User: A lone tryptophan sits among lysines and arginines at this site on an Actinomycetes pyridoxamine 5'-phosphate oxidase N-terminal domain-containing protein. How does the starting antibody Fv meet it?

Target: MSVIDEIGRSKHVSLVTFKRDGTGVATPVWHVTEGNELYVVSEAKAWKVKRVRNTGRAEVTVCDLRGRIAPGAASAKGTARLLDEAGTAAAREKLARKYVSSRVGNWFARLLHLRRPPLVAIAVTL

Starting design: VH: QVQLQESGAGLVKPSETLSLTCGVAGGSISDANLSWIRQPPGKGLEWIGEILDEETTYYNPSLKSRVTISVDTSKSQFSLKLSSVTAADTAVYYCARSDDGDDDSDADDYWGQGTLVTVSS VL: DIQMTQSPSILSASVGDRVTITCRASQSINSNLAWYQQKPGKAPTLVIYDASKRYSGVPSRFSGTESGTEFTLTISSLQPDDFATYYCQQRRYNPYTFGQGTKLEIK

Folding the sequences together gives this model.
């Protein structure tokens, strides 16, 4: 099983995105892989989105819900980019399919009743 | 240490354009989100907008038809222009800076001292 | 726009008192809430970010909590330096609206 396959099977990865000064900032995220690409959907105003726009560099490591990394956890380095509105919608659909048992219906109901912030997808090429 | 300082004319005539500049010292402006906030005398705070980079700006919808925020990274400055002013635009204007933290949180970490702009004939 | 309703508008308390200021959002804003302190003639300064995290240099007597759409700033033992006006601000939805402020007066 490849490192990418192990990453794709996981529920959470620690996504490291980088400031211009080279400092990495780790956040635990939900993700979906397709081939050698990993997709994350984030609020457009989030700092990780600005870091991707600024540096385009990312690293991922399998983690738990709180971002804790076990010894030997699968890890990969990659490049990151922001997707347009159509790409973001496609990424959201892929994520919804991966996490269907995680209350997708409840999540949709809440979105229909709330003003929500703009969303953007991050694509990481591993 | 990050320091912000507002500058510009303190008196603006009705129907003209309010123009302010904020100088930013002590840190890279390109890693920060930069904002303008105003406070009419004796009243509360109103968020005007923010600029994340030269291509990404968010404005308060109540002001967006009249407001422009821009950044000049080579001078470490960002600016506010508010067109067609009336007496209702009289306020202390603050520039502010939000820094990228290690925990992905967001708030205005640093504020300028503020500058009063009076709209009067 | 998200309405941020602060209460009370004015709070009078004595040095040493435990005081509580409340801010209610008109809809869910997750933890995207900041508290600022403003003294007369001065710019606001950041006290609490992300609803509950103390900003660097802020005394430990300041704390923030949240429950649903209700957010609370608590000062556990009021000091003379703490009387000021306090504002909450939501930072989840454009525009980033402030509460109307709470003036904390020391008796």
């Amino acid at each position: 099983m490849s490192v990418i396959d192990e990453i794709g099977r996981s529920k959470h990865v620690s996504l490291v995105t980088f400031k211009r000064d080279g400092t990495g900032v780790a956040t635990p995220v939900w993700h979906v892989t397709e081939g050698n690409e990993l997709y994350v959907v984030s609020e457009a105003k989030a700092w990780k989105v600005k870091r991707v726009r600024n540096t385009g560099r990312a690293e991922v490591t399998v983690c738990d819900l709180r971002g804790r990394i076990a010894p030997g956890a699968a890890s990969a380095k990659g490049t990151a980019r922001l997707l347009d509105e159509a790409g973001t919608a496609a990424a959201r659909e892929k994520l919804a399919r991966k996490y269907v048992s995680s209350r997708v219906g409840n999540w949709f109901a809440r979105l229909l009743h709330l003003r929500r912030p703009p969303l953007v997808a991050i694509a990481v090429t591993l | 240490q990050v320091q912000l300082q507002e500058s510009g004319a303190g008196l603006v005539k009705p129907s003209e354009t309010l123009s302010l500049t904020c100088g930013v010292a002590g840190g890279s402006i390109s890693d920060a989100n930069l904002s303008w906030i105003r406070q009419p005398p004796g009243k509360g705070l109103e968020w005007i907008g923010e600029i994340l980079d030269e291509e990404t700006t968010y404005y308060n919808p109540s002001l967006k038809s009249r407001v422009t925020i821009s950044v000049d990274t080579s001078k470490s400055q960002f600016s506010l222009k508010l067109s067609s002013v009336t007496a209702a635009d009289t306020a202390v204007y603050y520039c502010a800076r939000s820094d990228d933290g290690d925990d992905d949180s967001d708030a205005d970490d640093y504020w300028g001292q503020g500058t009063l702009v009076t709209v009067s004939s | 726009d998200i309405q941020m309703t602060q209460s009370p508008s004015i709070l009078s308390a004595s040095v040493g008192d435990r005081v509580t200021i409340t801010c209610r959002a008109s809809q869910s804003i997750n933890s995207n809430l900041a508290w600022y302190q403003q003294k007369p003639g001065k710019a606001p300064t950041l006290v609490i970010y992300d609803a509950s995290k103390r900003y660097s240099g802020v005394p430990s007597r300041f704390s923030g909590t949240e429950s649903g759409t209700e957010f609370t700033l608590t000062i556990s033992s009021l000091q003379p330096d703490d009387f000021a006006t306090y504002y909450c601000q939501q930072r989840r939805y454009n525009p980033y609206t402030f509460g109307q402020g709470t003036k904390l007066e020391i008796k």

Model: Every structure and binding effect described here is predicted by computation, not measured. The heavy-chain loops surround the target's Trp47 and bring aspartates to its Lys48, Arg51 and Arg53. The light-chain loops reach Glu43, Lys45 and the stretch from Arg115 to Pro117. Numbering is sequential along each chain, and residues without a chain label belong to the target.

User: What does the first step, heavy-chain N33Y/S98I, do?

Model: Heavy-chain Asn33 lies against Trp47 and hydrogen-bonds to Lys50, while heavy-chain Ser98 grazes Trp47. The pair is predicted to bind far more weakly. No reliable binding arrangement emerges, so neither replacement can be singled out.

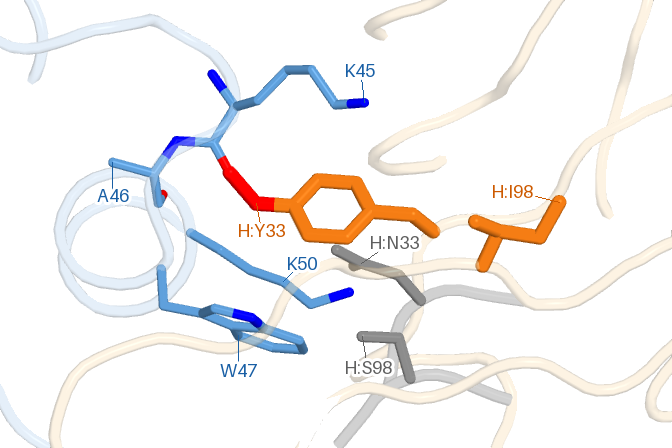
Heavy-chain N33Y/S98I near Trp47 and Lys50, with old side chains gray, new ones orange and target residues blue. The close-ups each come from a single predicted structure, whose polar contacts are dashed; some don't hold up in repeat predictions, and the text doesn't count them.

User: And heavy-chain S30T/D99G with light-chain Y96E?

Model: Heavy-chain Ser30 brushes Arg20, Lys50 and Asn54, heavy-chain Asp99 brushes Trp47, and light-chain Tyr96 rests on Lys45. This variant comes out far behind the start in the prediction, with its placement uncertain. Losing the ring against Lys45, or loosening CDR-H3 with glycine, may contribute.

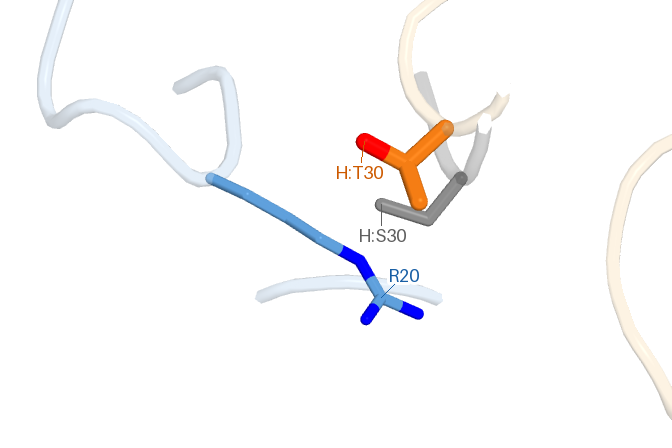
Heavy-chain S30T beside the target's Arg20.

User: What about heavy-chain L52Y/D53Q with light-chain R92F?

Model: The backbone of heavy-chain Leu52 hydrogen-bonds to Lys50, and heavy-chain Asp53 forms a salt bridge with Arg53. Light-chain Arg92 pairs with Glu43 and touches Pro117. The calculation strongly disfavors the step and settles on no dependable complex. Removing both charge pairs is a plausible cause.

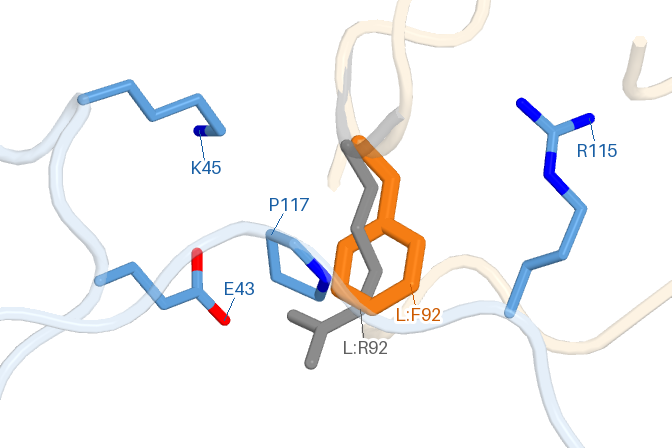
Light-chain R92F, overlaid on the earlier design's pose, near Glu43 and Pro117.

User: How does heavy-chain D100Y with light-chain Y96D fare?

Model: Heavy-chain Asp100 contacts Lys19 and Trp47 and pairs with Arg51, and light-chain Tyr96 lies on Lys45. The result is far inferior to the start by the score. Its geometry is unresolved, but tyrosine cannot supply the charge facing Arg51, and aspartate offers Lys45 little packing surface, so either could matter.

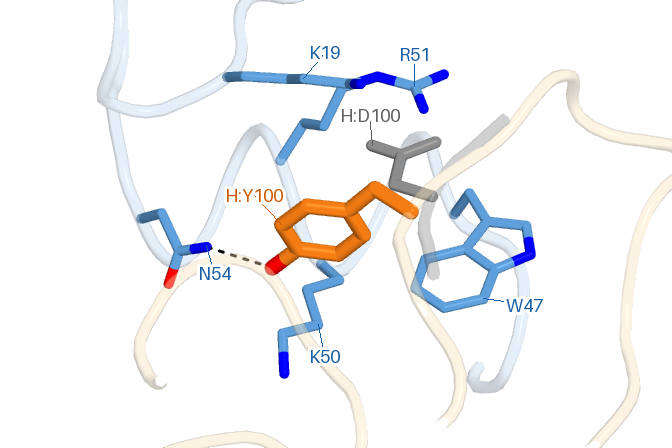
Heavy-chain D100Y among Lys19, Trp47 and Arg51.

User: What follows from heavy-chain Y58V/S105V with light-chain R91Y?

Model: Heavy-chain Tyr58 skims Ala44, the backbone of heavy-chain Ser105 hydrogen-bonds to Trp47, and light-chain Arg91 has no consistent target partner. Binding is predicted to be much weaker than at the start. With no trustworthy structure, the contacts do not explain why.

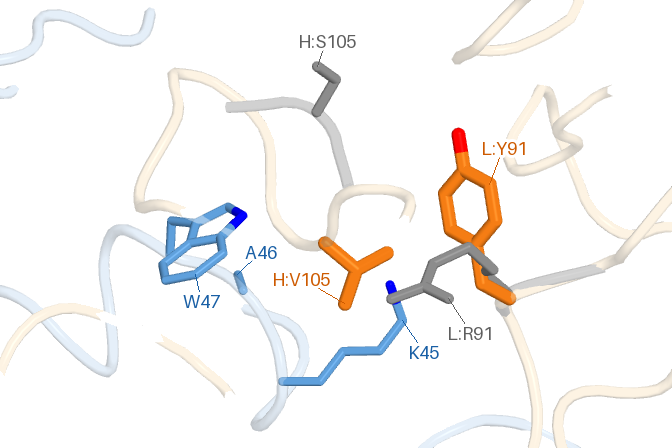
Heavy-chain S105V and light-chain R91Y, overlaid on the earlier design's pose, near Lys45, Ala46 and Trp47.

User: And heavy-chain D31Y/G101L with light-chain Q27Y/N94Q?

Model: Heavy-chain Asp31 leans on Arg20, and heavy-chain Gly101 just reaches Val25 and Arg51. Light-chain Gln27 and Asn94 both hydrogen-bond with Arg115. The modelled interface deteriorates sharply, leaving the antibody's position unclear. Every replacement adds bulk, so crowding is possible. The start remains the best design so far.

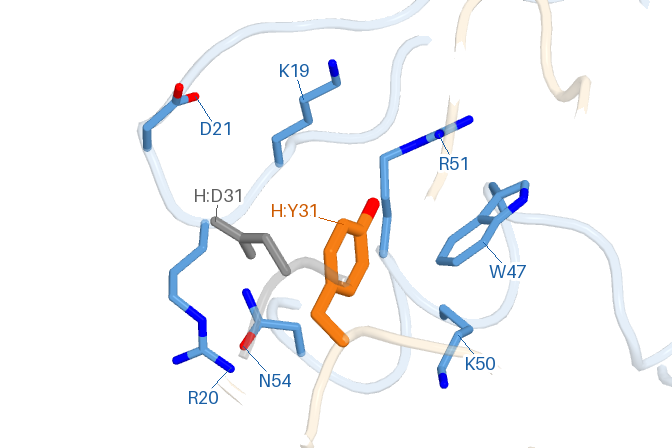
Heavy-chain D31Y near Arg20, Lys50 and Asn54.

User: What happens with heavy-chain S30R/L52I/D106H and light-chain N94D?

Model: Heavy-chain Ser30 lightly touches Arg20, Lys50 and Asn54, as heavy-chain Asp106 does Trp47. Heavy-chain Leu52 and light-chain Asn94 make backbone hydrogen bonds to Lys50 and Arg115, respectively. This variant is predicted to bind more tightly, and all its replacements carry forward.

Heavy-chain His106 now lies against Trp47, light-chain Asp94 forms a salt bridge with Lys45, and heavy-chain Ile52 keeps the backbone bond. The ring contact and charge pair may outweigh the repulsion from heavy-chain Arg30, which sits against the likewise positive Arg20.

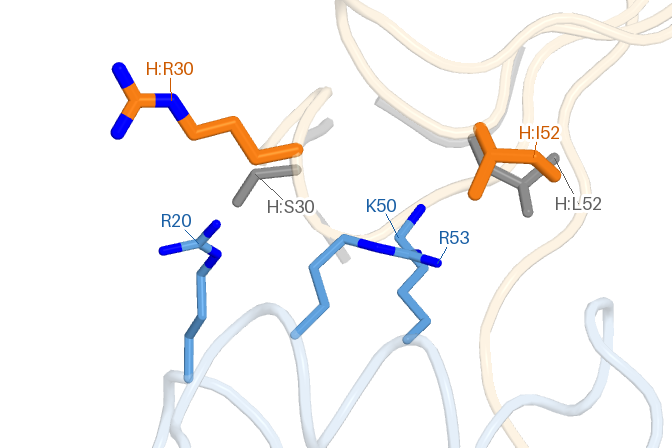
Heavy-chain S30R/L52I with Arg20, Lys50 and Arg53.

User: From there, what does heavy-chain R30Q/N33Y/T56I do?

Model: Heavy-chain Arg30 adjoins Arg20, heavy-chain Asn33 touches Trp47 and Lys50, and heavy-chain Thr56 makes no lasting contact. The step is favored by the calculation and gives the best design so far.

Heavy-chain Gln30 stays against Arg20 without the like charge and makes a backbone hydrogen bond to Lys50, though heavy-chain Ala32 loses its own. Heavy-chain Tyr33 fits against Lys45, Trp47 and Lys50 and hydrogen-bonds to the backbone of Lys45 and Ala46. Heavy-chain Ile56 and Asp53 pack against Arg53. Less repulsion and fuller packing probably help. Since N33Y was also in the first step, that loss may reflect heavy-chain S98I or the different surroundings.

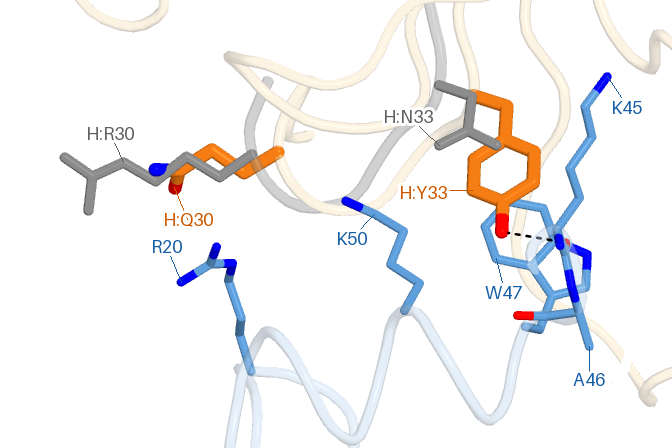
Heavy-chain R30Q/N33Y with Arg20, Lys45, Trp47 and Lys50.

User: How about heavy-chain A32Y/Y33M/G101Y with light-chain Y93D?

Model: Heavy-chain Ala32 and Gly101 make only glancing contacts, whereas heavy-chain Tyr33 nestles beside Trp47 and light-chain Tyr93 covers Arg115 through Pro117. The variant falls far behind the best design so far in the prediction and finds no definite position. It removes rings from established contacts and puts others where room may be scarce.

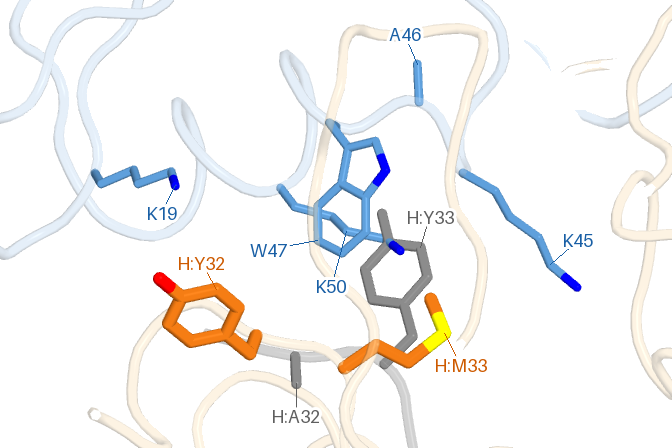
Heavy-chain A32Y/Y33M near Lys45, Trp47 and Lys50.

User: And heavy-chain Y33N/I52V/D53L/D103E?

Model: Heavy-chain Tyr33 contacts Lys45 through Trp47 and Lys50, and heavy-chain Ile52 hydrogen-bonds to Lys50. Heavy-chain Asp53 bridges Lys50 and Arg53, while heavy-chain Asp103 grazes Trp47 and Arg51. The modelled interface deteriorates greatly.

Heavy-chain Asn33 still meets Trp47 and Lys50 but lacks the bonds to the target's backbone. Heavy-chain Val52 and Leu53 offer only packing against Lys50 and Arg53, and heavy-chain Glu103 remains marginal. Heavy-chain His106 also slips off Trp47. The lost salt bridges and aromatic packing are likely costs.

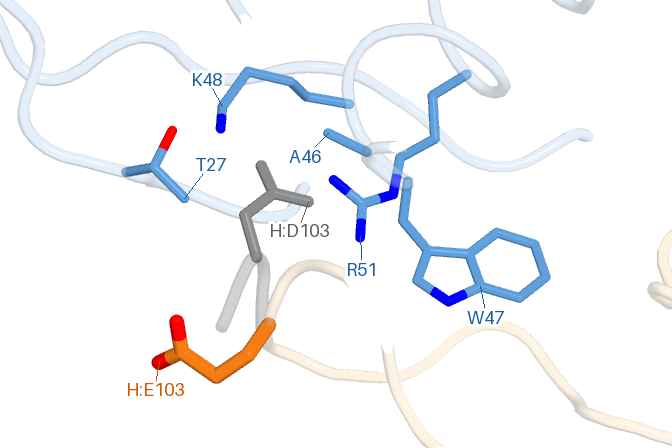
Heavy-chain D103E near Trp47, Lys48 and Arg51.

User: What about heavy-chain D103T with light-chain Y93F?

Model: Heavy-chain Asp103 scarcely reaches Trp47 and Arg51. Light-chain Tyr93 covers Arg115 through Pro117 and hydrogen-bonds to the Arg115 backbone. The pair is superior by the score and is kept in the best design so far.

Heavy-chain Thr103 makes a backbone hydrogen bond to Arg51. Light-chain Phe93 keeps the packing without the hydrogen bond, suggesting that the ring matters more than the hydroxyl. Elsewhere, heavy-chain Asp31 gains a salt bridge with Lys50 and a hydrogen bond to Asn54, while heavy-chain Gln30 loses its Lys50 bond and heavy-chain Tyr33 some packing. The gain may therefore be partly indirect.

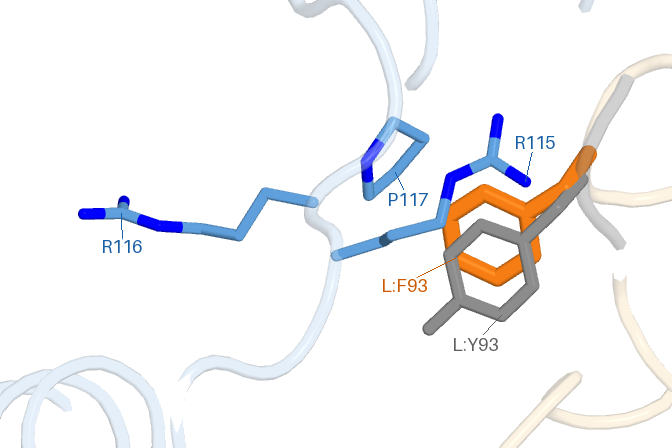
Light-chain Y93F beside Arg115, Arg116 and Pro117.

User: How does heavy-chain D100E/G101K with light-chain Q27E compare?

Model: Heavy-chain Asp100 touches Lys19 and Trp47 and pairs with Arg51, and the backbone of heavy-chain Gly101 hydrogen-bonds to Lys19. Light-chain Gln27 contacts Leu114 and Arg115. The variant is predicted to bind more weakly.

Light-chain Glu27 gains a salt bridge with Arg115, and heavy-chain Glu100 keeps the one with Arg51. However, the Lys19 contacts disappear, heavy-chain Lys101 finds no steady partner, and heavy-chain Asp31 loses Lys50. An added lysine probably suits this positive patch poorly.

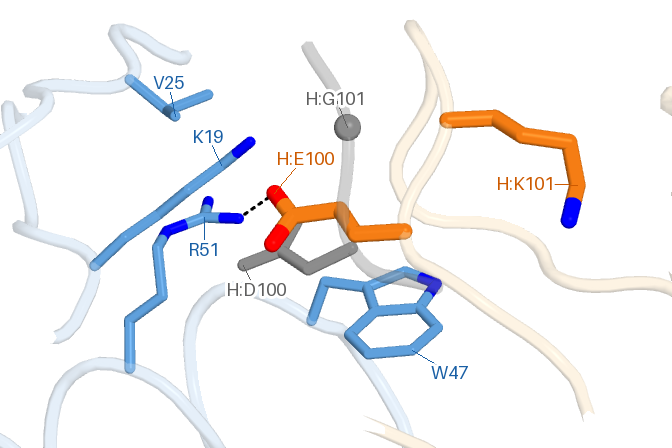
Heavy-chain D100E/G101K with Lys19, Val25, Trp47 and Arg51.

User: And heavy-chain Q30R/D99E with light-chain F93Y?

Model: Heavy-chain Gln30 rests on Arg20, heavy-chain Asp99 skims Trp47, and light-chain Phe93 lies along Arg115 through Pro117. The calculation disfavors this step relative to the best design so far.

Light-chain Tyr93 recovers its hydrogen bond, and heavy-chain Glu99 stays peripheral. Heavy-chain Arg30 again puts positive charge beside Arg20, and heavy-chain Asp31 loses Lys50 and Asn54, which together may outweigh the regained contacts.

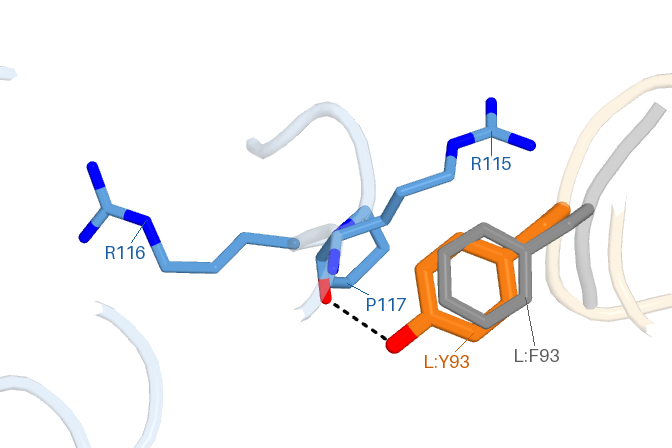
Light-chain F93Y beside Arg115, Arg116 and Pro117.

User: What does heavy-chain D31Y/H106F with light-chain Q27V/N30V do?

Model: Heavy-chain Asp31 bridges Arg20 and Lys50 and hydrogen-bonds to Asn54, and heavy-chain His106 touches Trp47. Light-chain Gln27 and Asn30 hydrogen-bond to the Arg115 backbone and Glu43, respectively. The variant is far inferior by the score.

Heavy-chain Tyr31 keeps its neighbors through packing alone, heavy-chain Phe106 lies against Lys45 and Trp47, and neither light-chain valine holds a contact. Packing apparently fails to make up for the lost polar bonds.

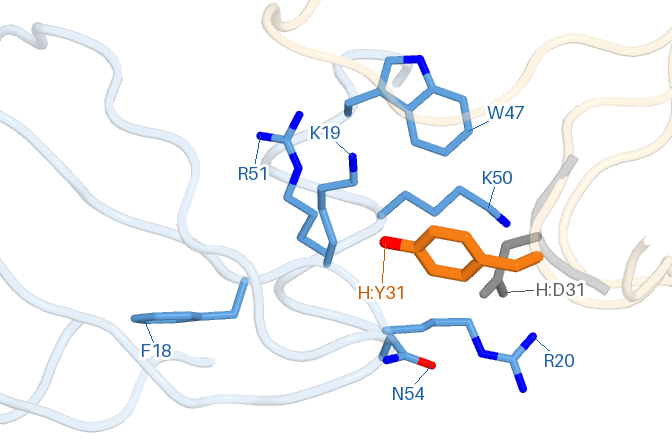
Heavy-chain D31Y among Arg20, Lys50 and Asn54.

User: Which design is best overall?

Model: It carries heavy-chain S30Q/N33Y/L52I/T56I/D103T/D106H and light-chain Y93F/N94D. It is predicted to bind far more tightly than the start, with a confidently modelled interface.

Final design: VH: QVQLQESGAGLVKPSETLSLTCGVAGGSIQDAYLSWIRQPPGKGLEWIGEIIDEEITYYNPSLKSRVTISVDTSKSQFSLKLSSVTAADTAVYYCARSDDGDTDSHADDYWGQGTLVTVSS VL: DIQMTQSPSILSASVGDRVTITCRASQSINSNLAWYQQKPGKAPTLVIYDASKRYSGVPSRFSGTESGTEFTLTISSLQPDDFATYYCQQRRFDPYTFGQGTKLEIK

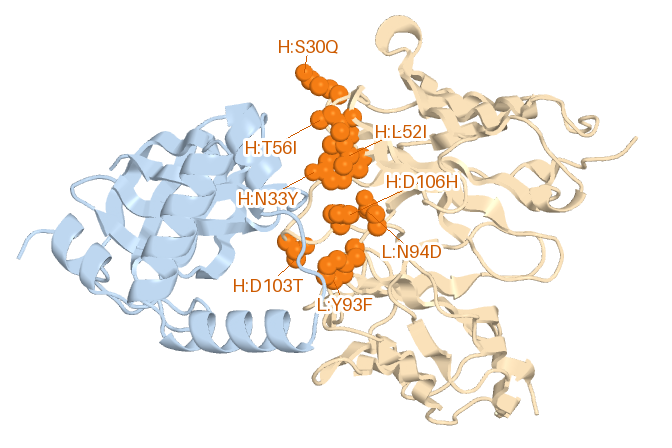
The whole final complex, with the target pale blue, the binder pale orange and side chains that differ from the start as orange spheres.

User: What does this target want from a binder?

Model: The predictions favor acidic side chains facing its positive charges: heavy-chain Asp31 at Arg20 and Lys50, heavy-chain Asp53 at Lys50 and Arg53, heavy-chain Asp100 and Asp104 around Arg51 and Lys48, and heavy-chain Glu50 and light-chain Asp94 at Lys45. Light-chain Arg92 complements the acidic Glu43.

They also favor rings, with heavy-chain Tyr33 and His106 against Trp47, light-chain Phe93 along Arg115 through Pro117, and light-chain Tyr96 at Lys45. Light-chain Gln27 and Asn30 supply hydrogen bonds through polar side chains.

They disfavor trading salt bridges for hydrophobic bulk, stripping those rings, enlarging heavy-chain Gly101, and choosing arginine over glutamine beside Arg20. Because replacements always come in groups here, each preference for a single position remains an inference.